# Shaping a minibinder against an AcrR family regulator

The target is an AcrR family transcriptional regulator from Micrococcaceae, or possibly one domain of it. The site considered here is mostly helical, with some adjoining loops, and mixes charged and hydrophobic side chains.

Target sequence: MARTQEFDTGKALSDARNVFWDKGFDATSIADLETATGLGRSSIYHGFGSKRGLFDAVIQDYMDTVLRPRLELLRNPGVPSSGISTYLDSLSAALQKASDAGSNRGCLLLNTTAGMAGRDEAMRILIEGYQNELRDGVAGALRASDPGQTETLVLGRARTIAGLTMGALLMARLNPTEAVAMLDAASDQVSEWFPATVLIR

The binder has 77 residues, arranged as two helices and an acidic tail.

Starting design: SKASAAEKLRMLRQMKRRIMKKLRRMLEKADADGDPAERRRIRRAMRATRRRFYRLEADIINEMNGNGDDDDDLFDV

In silico complex, binder last:
């Protein structure tokens, strides 16, 4: 006999996210997840299949609710300002707020790079996908700023900004002051590529 | 209220636009004058402005969506 799920999946993902963020995948136990979500082991397994299944759902939700909406600033910054500068400064603002509160957790997805992502093809694909979305978003914003750039120049510039951004996000948990400085450097580099008169159009 | 938050957001975005437009004109002047110290000062002000308004706007957007500080996706990276 099929059973109807009795729990709020969104809340369960949010509660589990905080535990995985704090402890990482390997160090998080099912008991930790039971405590954090208020769900019994049976409900967790029926809802998500396994600890890994819950983690995969948490990561996908994080990408959909945190990472991709911020990337949208590259296309739609909402102000007369570069989408790239708007995106970078939103990251700087987030890291600064976390630093002011003494609780910088870094990026949930990218925190996996030293551990599971190096030996886990599914996680590697997700991280590569995020890197591709970021680089392609920057490339699109560069083309919008100056359509006369060659594609070789656009791609090189997009890699430079995406690389600094990824470096900053990887550094965020360890040295948030340096992460912000790296984002500031990326923002300054974009300003050096485009004089103010190009952005007026 | 949700309507009040939407009005605050609109006003903030308008204020941000006005400030950024002024800073952009000042940057054009610094470029024309060949003044790298002034150019750096203005770029720092533009970054500070974008960061400040992002935080203020994010707080209002979270208010409109019923999010608390603990669920503040706009400040996660």
């Amino acid at each position: 006999m099929a059973r109807t799920q009795e729990f709020d999946t969104g809340k369960a993902l949010s509660d589990a996210r905080n535990v995985f963020w704090d402890k990482g995948f390997d160090a998080t136990s099912i008991a930790d997840l039971e405590t954090a979500t208020g769900l019994g082991r049976s409900s967790i397994y029926h809802g998500f299949g396994s600890k890994r299944g819950l983690f995969d759902a948490v990561i996908q939700d994080y990408m959909d609710t945190v990472l991709r909406p911020r990337l949208e600033l590259l296309r739609n910054p909402g102000v007369p300002s570069s989408g790239i500068s708007t995106y970078l400064d939103s990251l700087s603002a987030a890291l600064q707020k976390a630093s002011d509160a003494g609780s910088n957790r870094g990026c949930l997805l990218l925190n996996t790079t030293a551990g599971m992502a190096g030996r886990d093809e599914a996680m590697r694909i997700l991280i590569e996908g995020y890197q591709n979305e970021l680089r392609d978003g920057v490339a699109g914003a560069l083309r919008a700023s100056d359509p006369g750039q060659t594609e070789t120049l656009v791609l090189g510039r997009a890699r430079t900004i995406a690389g600094l951004t990824m470096g900053a996000l990887l550094m965020a948990r360890l040295n948030p002051t340096e992460a912000v400085a790296m984002l500031d450097a990326a923002s300054d580099q974009v300003s050096e590529w485009f004089p103010a008169t190009v952005l007026i159009r | 209220s949700k309507a009040s938050a939407a009005e605050k957001l609109r006003m903030l975005r308008q204020m941000k636009r006005r400030i950024m437009k002024k800073l952009r004109r000042m940057l054009e002047k610094a470029d024309a004058d060949g003044d790298p110290a002034e150019r750096r000062r203005i770029r720092r002000a533009m970054r500070a402005t974008r960061r400040r308004f992002y935080r203020l706007e994010a707080d209002i957007i979270n208010e409109m969506n019923g999010n608390g500080d603990d669920d503040d996706d706009l400040f996660d990276v």

All structures and binding verdicts here come from computation, not measurement. Each mutant makes one change to the current lead, the best design so far, and is compared with it. The first lead is the starting design, which the model cannot place on the target with confidence.

## The tail and the second helix

What does D76Q do, replacing an acid in the binder's tail with a neutral amide?

Result: Predicted binding is about the same, and the change is not kept. Unlike the start, this mutant has a credible pose: Q76 rests against target W21 and V66, and its backbone hydrogen-bonds to target R70. These contacts bring no clear advantage.

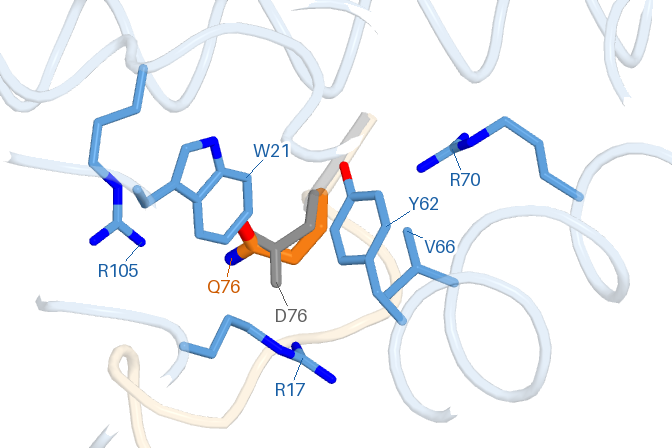
D76Q near target W21, V66 and R70, with the old side chain gray, the new one orange and target residues blue. Throughout, dashed lines are the polar contacts of just the one model drawn; the discussion ignores those that don't recur across predictions.

In the binder's second helix, how does Y54L fare, trading an aromatic ring and its hydroxyl for a branched hydrocarbon?

Result: The predicted effect is negative, so Y54 stays. Neither version is placed reliably, which leaves no contacts to explain the difference.

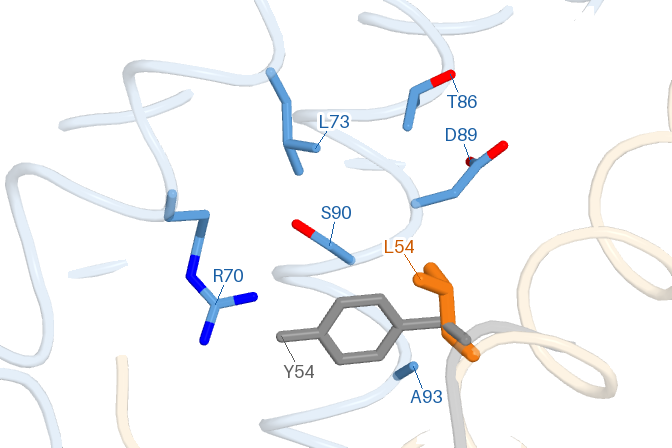
Y54L with target R70, D89, S90 and A93.

What about R47H, which puts a shorter, mostly neutral side chain on the same helix?

Result: This mutant is less likely to bind, by the model, and is dropped. It gives up arginine's reach and dependable charge, but with both poses uncertain, the cause is unknown.

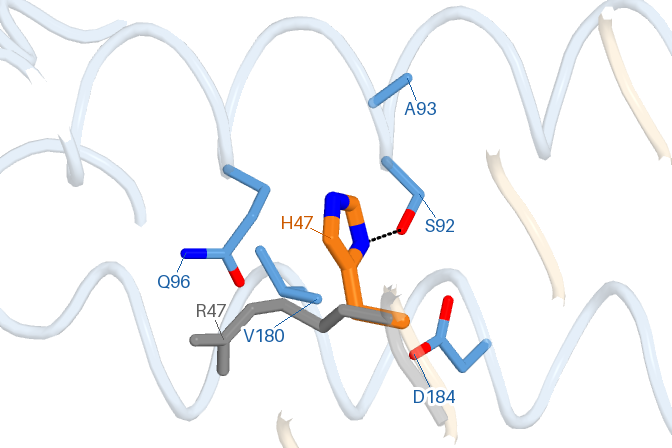
R47H near target S92, Q96 and D184, with the old binder overlaid on the new pose.

One turn along, what happens when R51L exchanges a positive charge for a hydrophobic group?

Result: The change is predicted to weaken binding, and R51 is retained. Again, no trustworthy pose shows why.

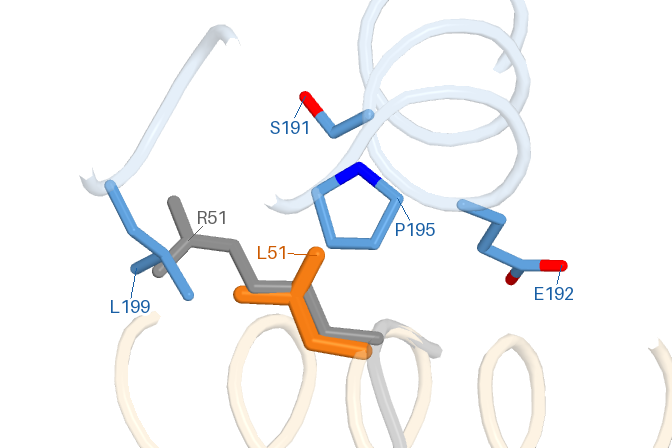
R51L near target S191, E192 and P195, with the old binder superimposed on the new pose.

## The first helix

How does the binder respond to D31L, a swap from acidic to nonpolar in its first helix?

Result: Here the predicted effect is negative, and the starting design remains the current lead. The placement is too uncertain with either residue to suggest a reason.

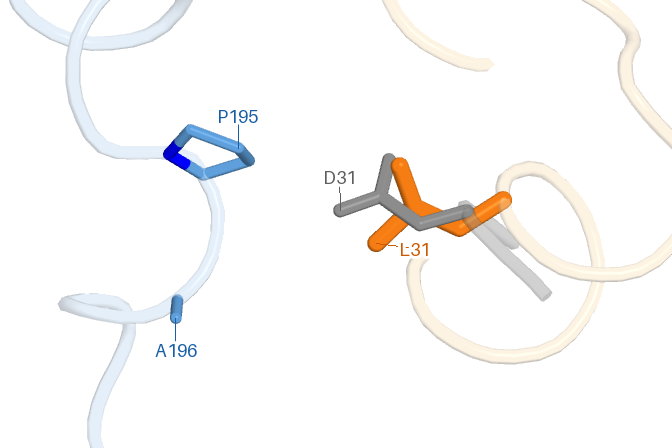
D31L beside target P195 and A196.

What follows from L27N, which replaces a hydrophobic side chain with a polar one of similar size?

Result: By the model, binding becomes less likely, so L27 stays. Asparagine generally suits helices less well than leucine, though without a dependable pose that explanation is only a guess.

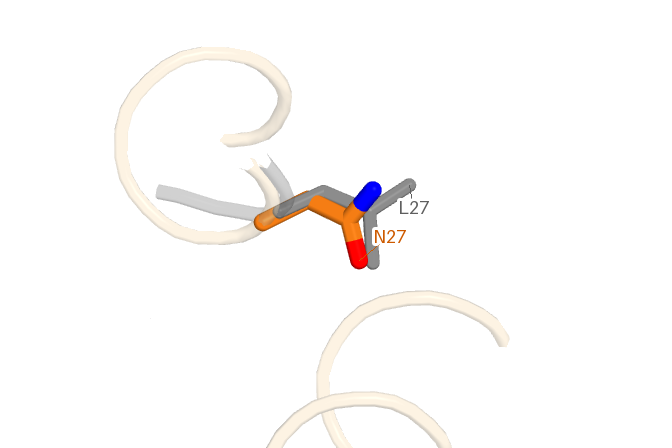
L27N, with the old binder overlaid on the new pose and no target residue near enough to draw.

Next door, what does E28I do by turning an acid into a branched hydrophobic residue?

Result: E28I is predicted to strengthen binding and becomes the current lead. Where the start had no settled pose, I28 now lies against target A196 and T197. Both offer methyl groups, a surface that plausibly suits isoleucine better than a charged glutamate.

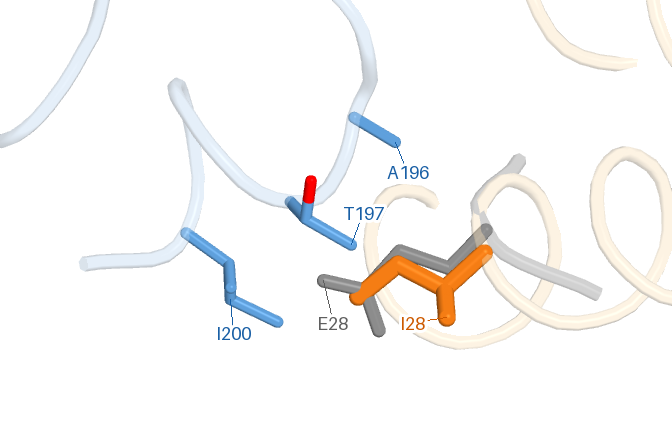
E28I with target A196, T197 and I200.

With I28 in place, what comes of reversing a nearby charge through R24E?

Result: The prediction hardly moves, and R24 is kept. Either side chain contacts target I200, while in the mutant binder R39 gains a hydrogen bond to the backbone of target F194. The contact with I200 may rely on the hydrocarbon stem that arginine and glutamate share.

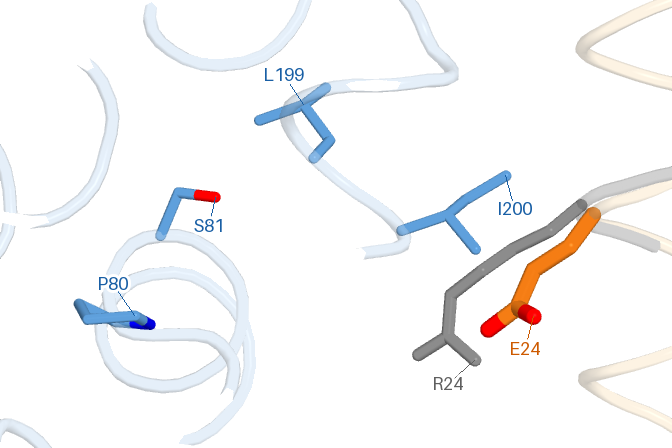
R24E near target P80, S81, L199 and I200.

Back at position 31, how does D31E fare, keeping the charge and adding one carbon?

Result: The predicted effect is positive, making E28I/D31E the current lead. D31 only grazes target A196, whereas E31 settles against P195 and A196 and hydrogen-bonds to the A196 backbone. The extra length probably brings the carboxylate within reach. Leucine, tried on the starting design, could not make such a side-chain bond.

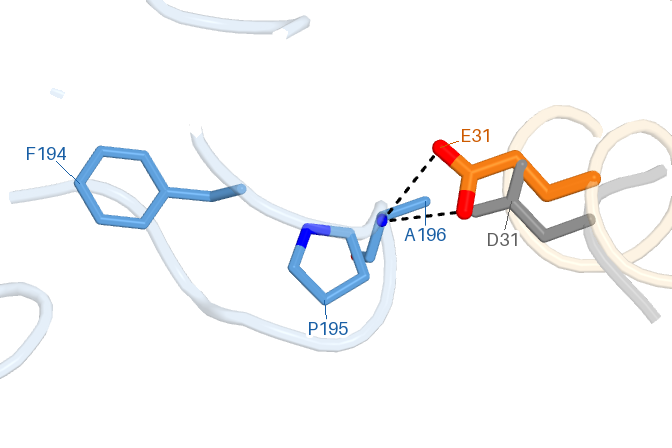
D31E beside target F194, P195 and A196.

## The tail and the central helical face

What happens when F75N replaces the aromatic ring in the binder's tail with a small polar group?

Result: This mutant is far less likely to bind, by the model, and is discarded. In the current lead, F75 lies against target A94 and K97; with asparagine, the model can no longer place the binder confidently. The ring probably anchors the tail by covering the alanine and the lysine's hydrocarbon stem.

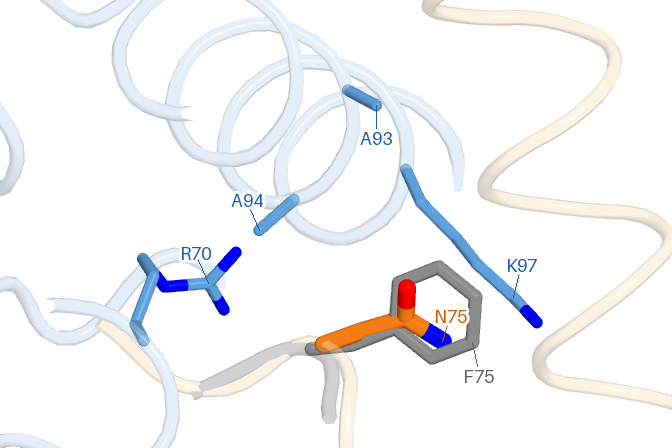
F75N with target R70, A93, A94 and K97.

Earlier in the tail, what does the acid-to-hydrophobe change D70L do?

Result: It is predicted to weaken binding, so D70 stays. Neither residue touches the target consistently, yet binder D72 loses its salt bridge with target K97, and binder R47 loses contact with target D89. The effect seems indirect, perhaps through a shift in how the tail sits.

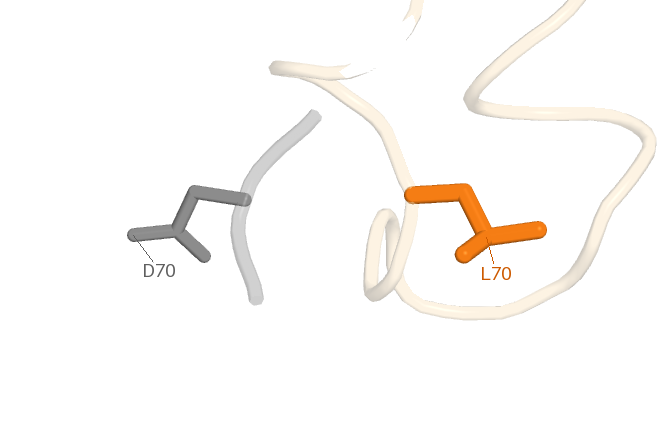
D70L, with the old binder superimposed on the new pose and no target residue close enough to show.

On the second helix, what is the effect of Y54F, which removes only a hydroxyl?

Result: The model gives a negative effect, and the tyrosine is retained. Both rings sit against target S90 and A93, but only Y54 hydrogen-bonds to target R70. The salt bridge from binder D76 to target R105 also disappears. Since leucine also lacks the hydroxyl and also fared worse, that group probably matters.

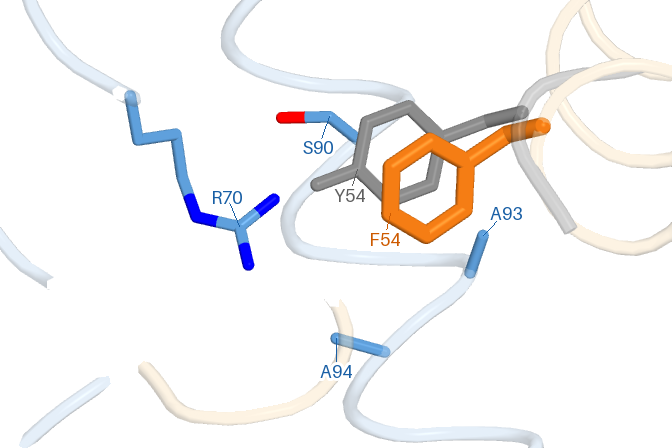
Y54F among target R70, S90, A93 and A94.

## Along the first helix and the tail

How does K21R fare, exchanging one positive side chain for another on the binder's first helix?

Result: No real change in binding is predicted, and the current lead stands. Neither residue makes lasting contact with the target, so arginine's extra hydrogen-bonding capacity apparently goes unused.

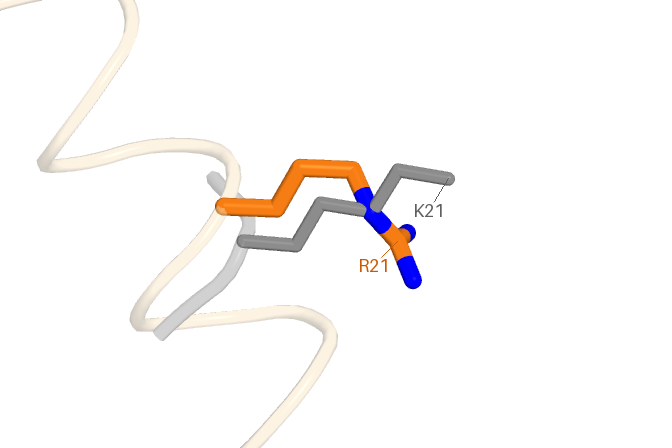
K21R, with no target residue near enough to draw.

What about D69S, which takes a negative charge out of the tail?

Result: The predicted effect is neutral, and the change is not carried forward. Position 69 has no steady partner on the target in either version. The same is true of position 70, so a lack of contact does not by itself tell you whether a change is harmless.

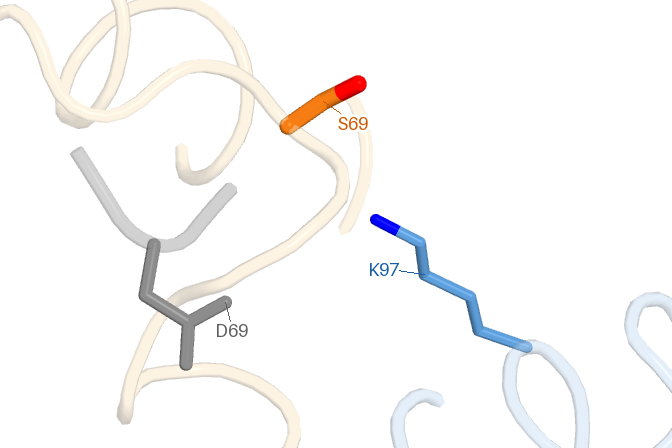
D69S near target K97, with the old binder overlaid on the new pose.

What does D76W do, placing a large aromatic group near the binder's C-terminus?

Result: By the model, this mutant is about as likely to bind as the current lead, so D76 stays. Tryptophan keeps the contacts with target W21 and V66 and the backbone hydrogen bond to R70. It also reaches target R17 and Y62, while binder R47 picks up target S187.

In exchange, the salt bridge to target R105 goes, and binder D73 loses both its salt bridge with target R17 and its contact with V66. Gains and losses seem to cancel. Glutamine also made little difference, in the starting design, which suggests a tolerant position.

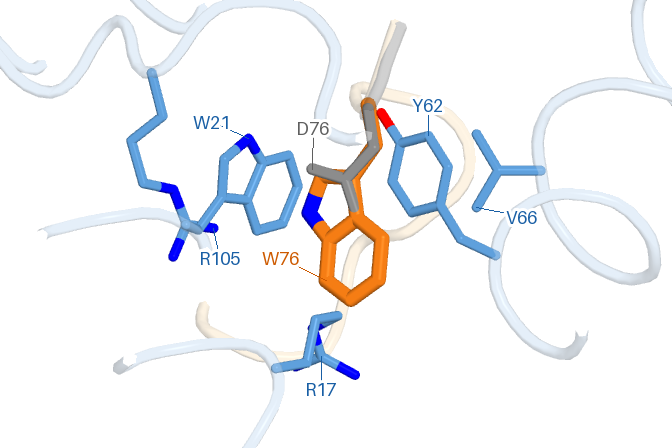
D76W with target R17, W21, Y62, V66 and R105.

On the first helix, what happens when K16H replaces a flexible, charged chain with a compact ring?

Result: K16H is predicted to strengthen binding by a large margin and becomes the current lead. K16 scarcely reaches target V79, whereas H16 rests against it, as binder M20 now does too. Binder R24 moves its hydrogen bond from the backbone of target T197 to that of I200 and also lies against I200, while binder I28 loses contact with A196.

A mostly uncharged ring plausibly suits the valine better than lysine does, and the neighboring shifts suggest that the whole helix settles differently.

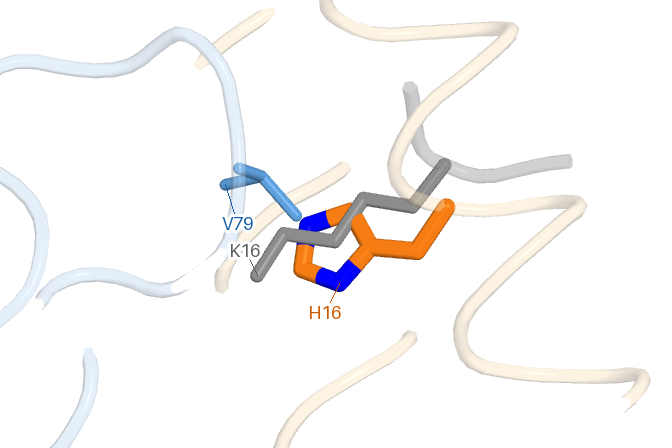
K16H beside target V79.

## The assembled interface

The best design overall is K16H/E28I/D31E. It has a confidently modelled interface and is predicted to bind far better than the start.

Final design: SKASAAEKLRMLRQMHRRIMKKLRRMLIKAEADGDPAERRRIRRAMRATRRRFYRLEADIINEMNGNGDDDDDLFDV

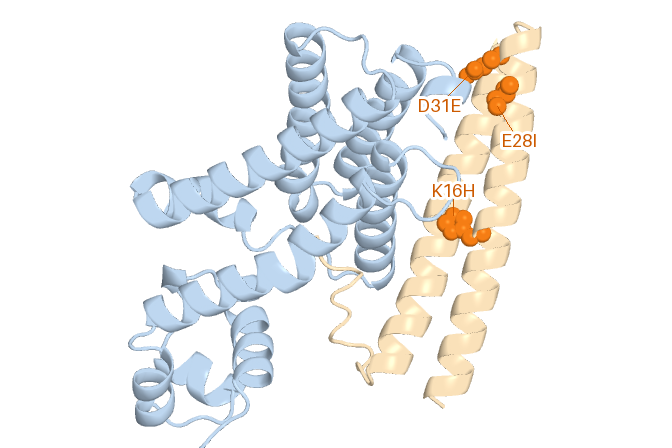
The final complex, with the target pale blue, the binder pale orange and the side chains that differ from the start as orange spheres.

## What this target wants

On the binder's first helix, the predictions favor side chains that fit small nonpolar patches: H16 and M20 against target V79, L27 against A196, and I28 against T197. At position 31 they favor glutamate, which reaches the A196 backbone, over aspartate or leucine.

The second helix meets an acidic face with arginines. In the final model, binder R39 and R43 pair with target E192, R47 with D184 and D188, R50 with D89, R51 with D89 and D184, and R55 with D100. Of these arginines, only R47 and R51 were varied, and each replacement weakened predicted binding. Position 54 favors tyrosine, with a ring for target S90 and A93 and a hydroxyl for R70.

The tail combines hydrophobic groups with acids. Binder F75 covers target A94 and K97, and the untested V77 nestles among target L91, L95 and L169. Binder D72 pairs with target K97, D73 with R17, and D76 with R17 and R105.

Binder positions 21, 24, 69 and 76 tolerate the changes tried, with no predicted gain. The predictions argue against asparagine at 27, leucine at 70, losing the hydroxyl at 54, removing the arginines at 47 or 51 and, above all, trading the ring at 75 for a small polar side chain.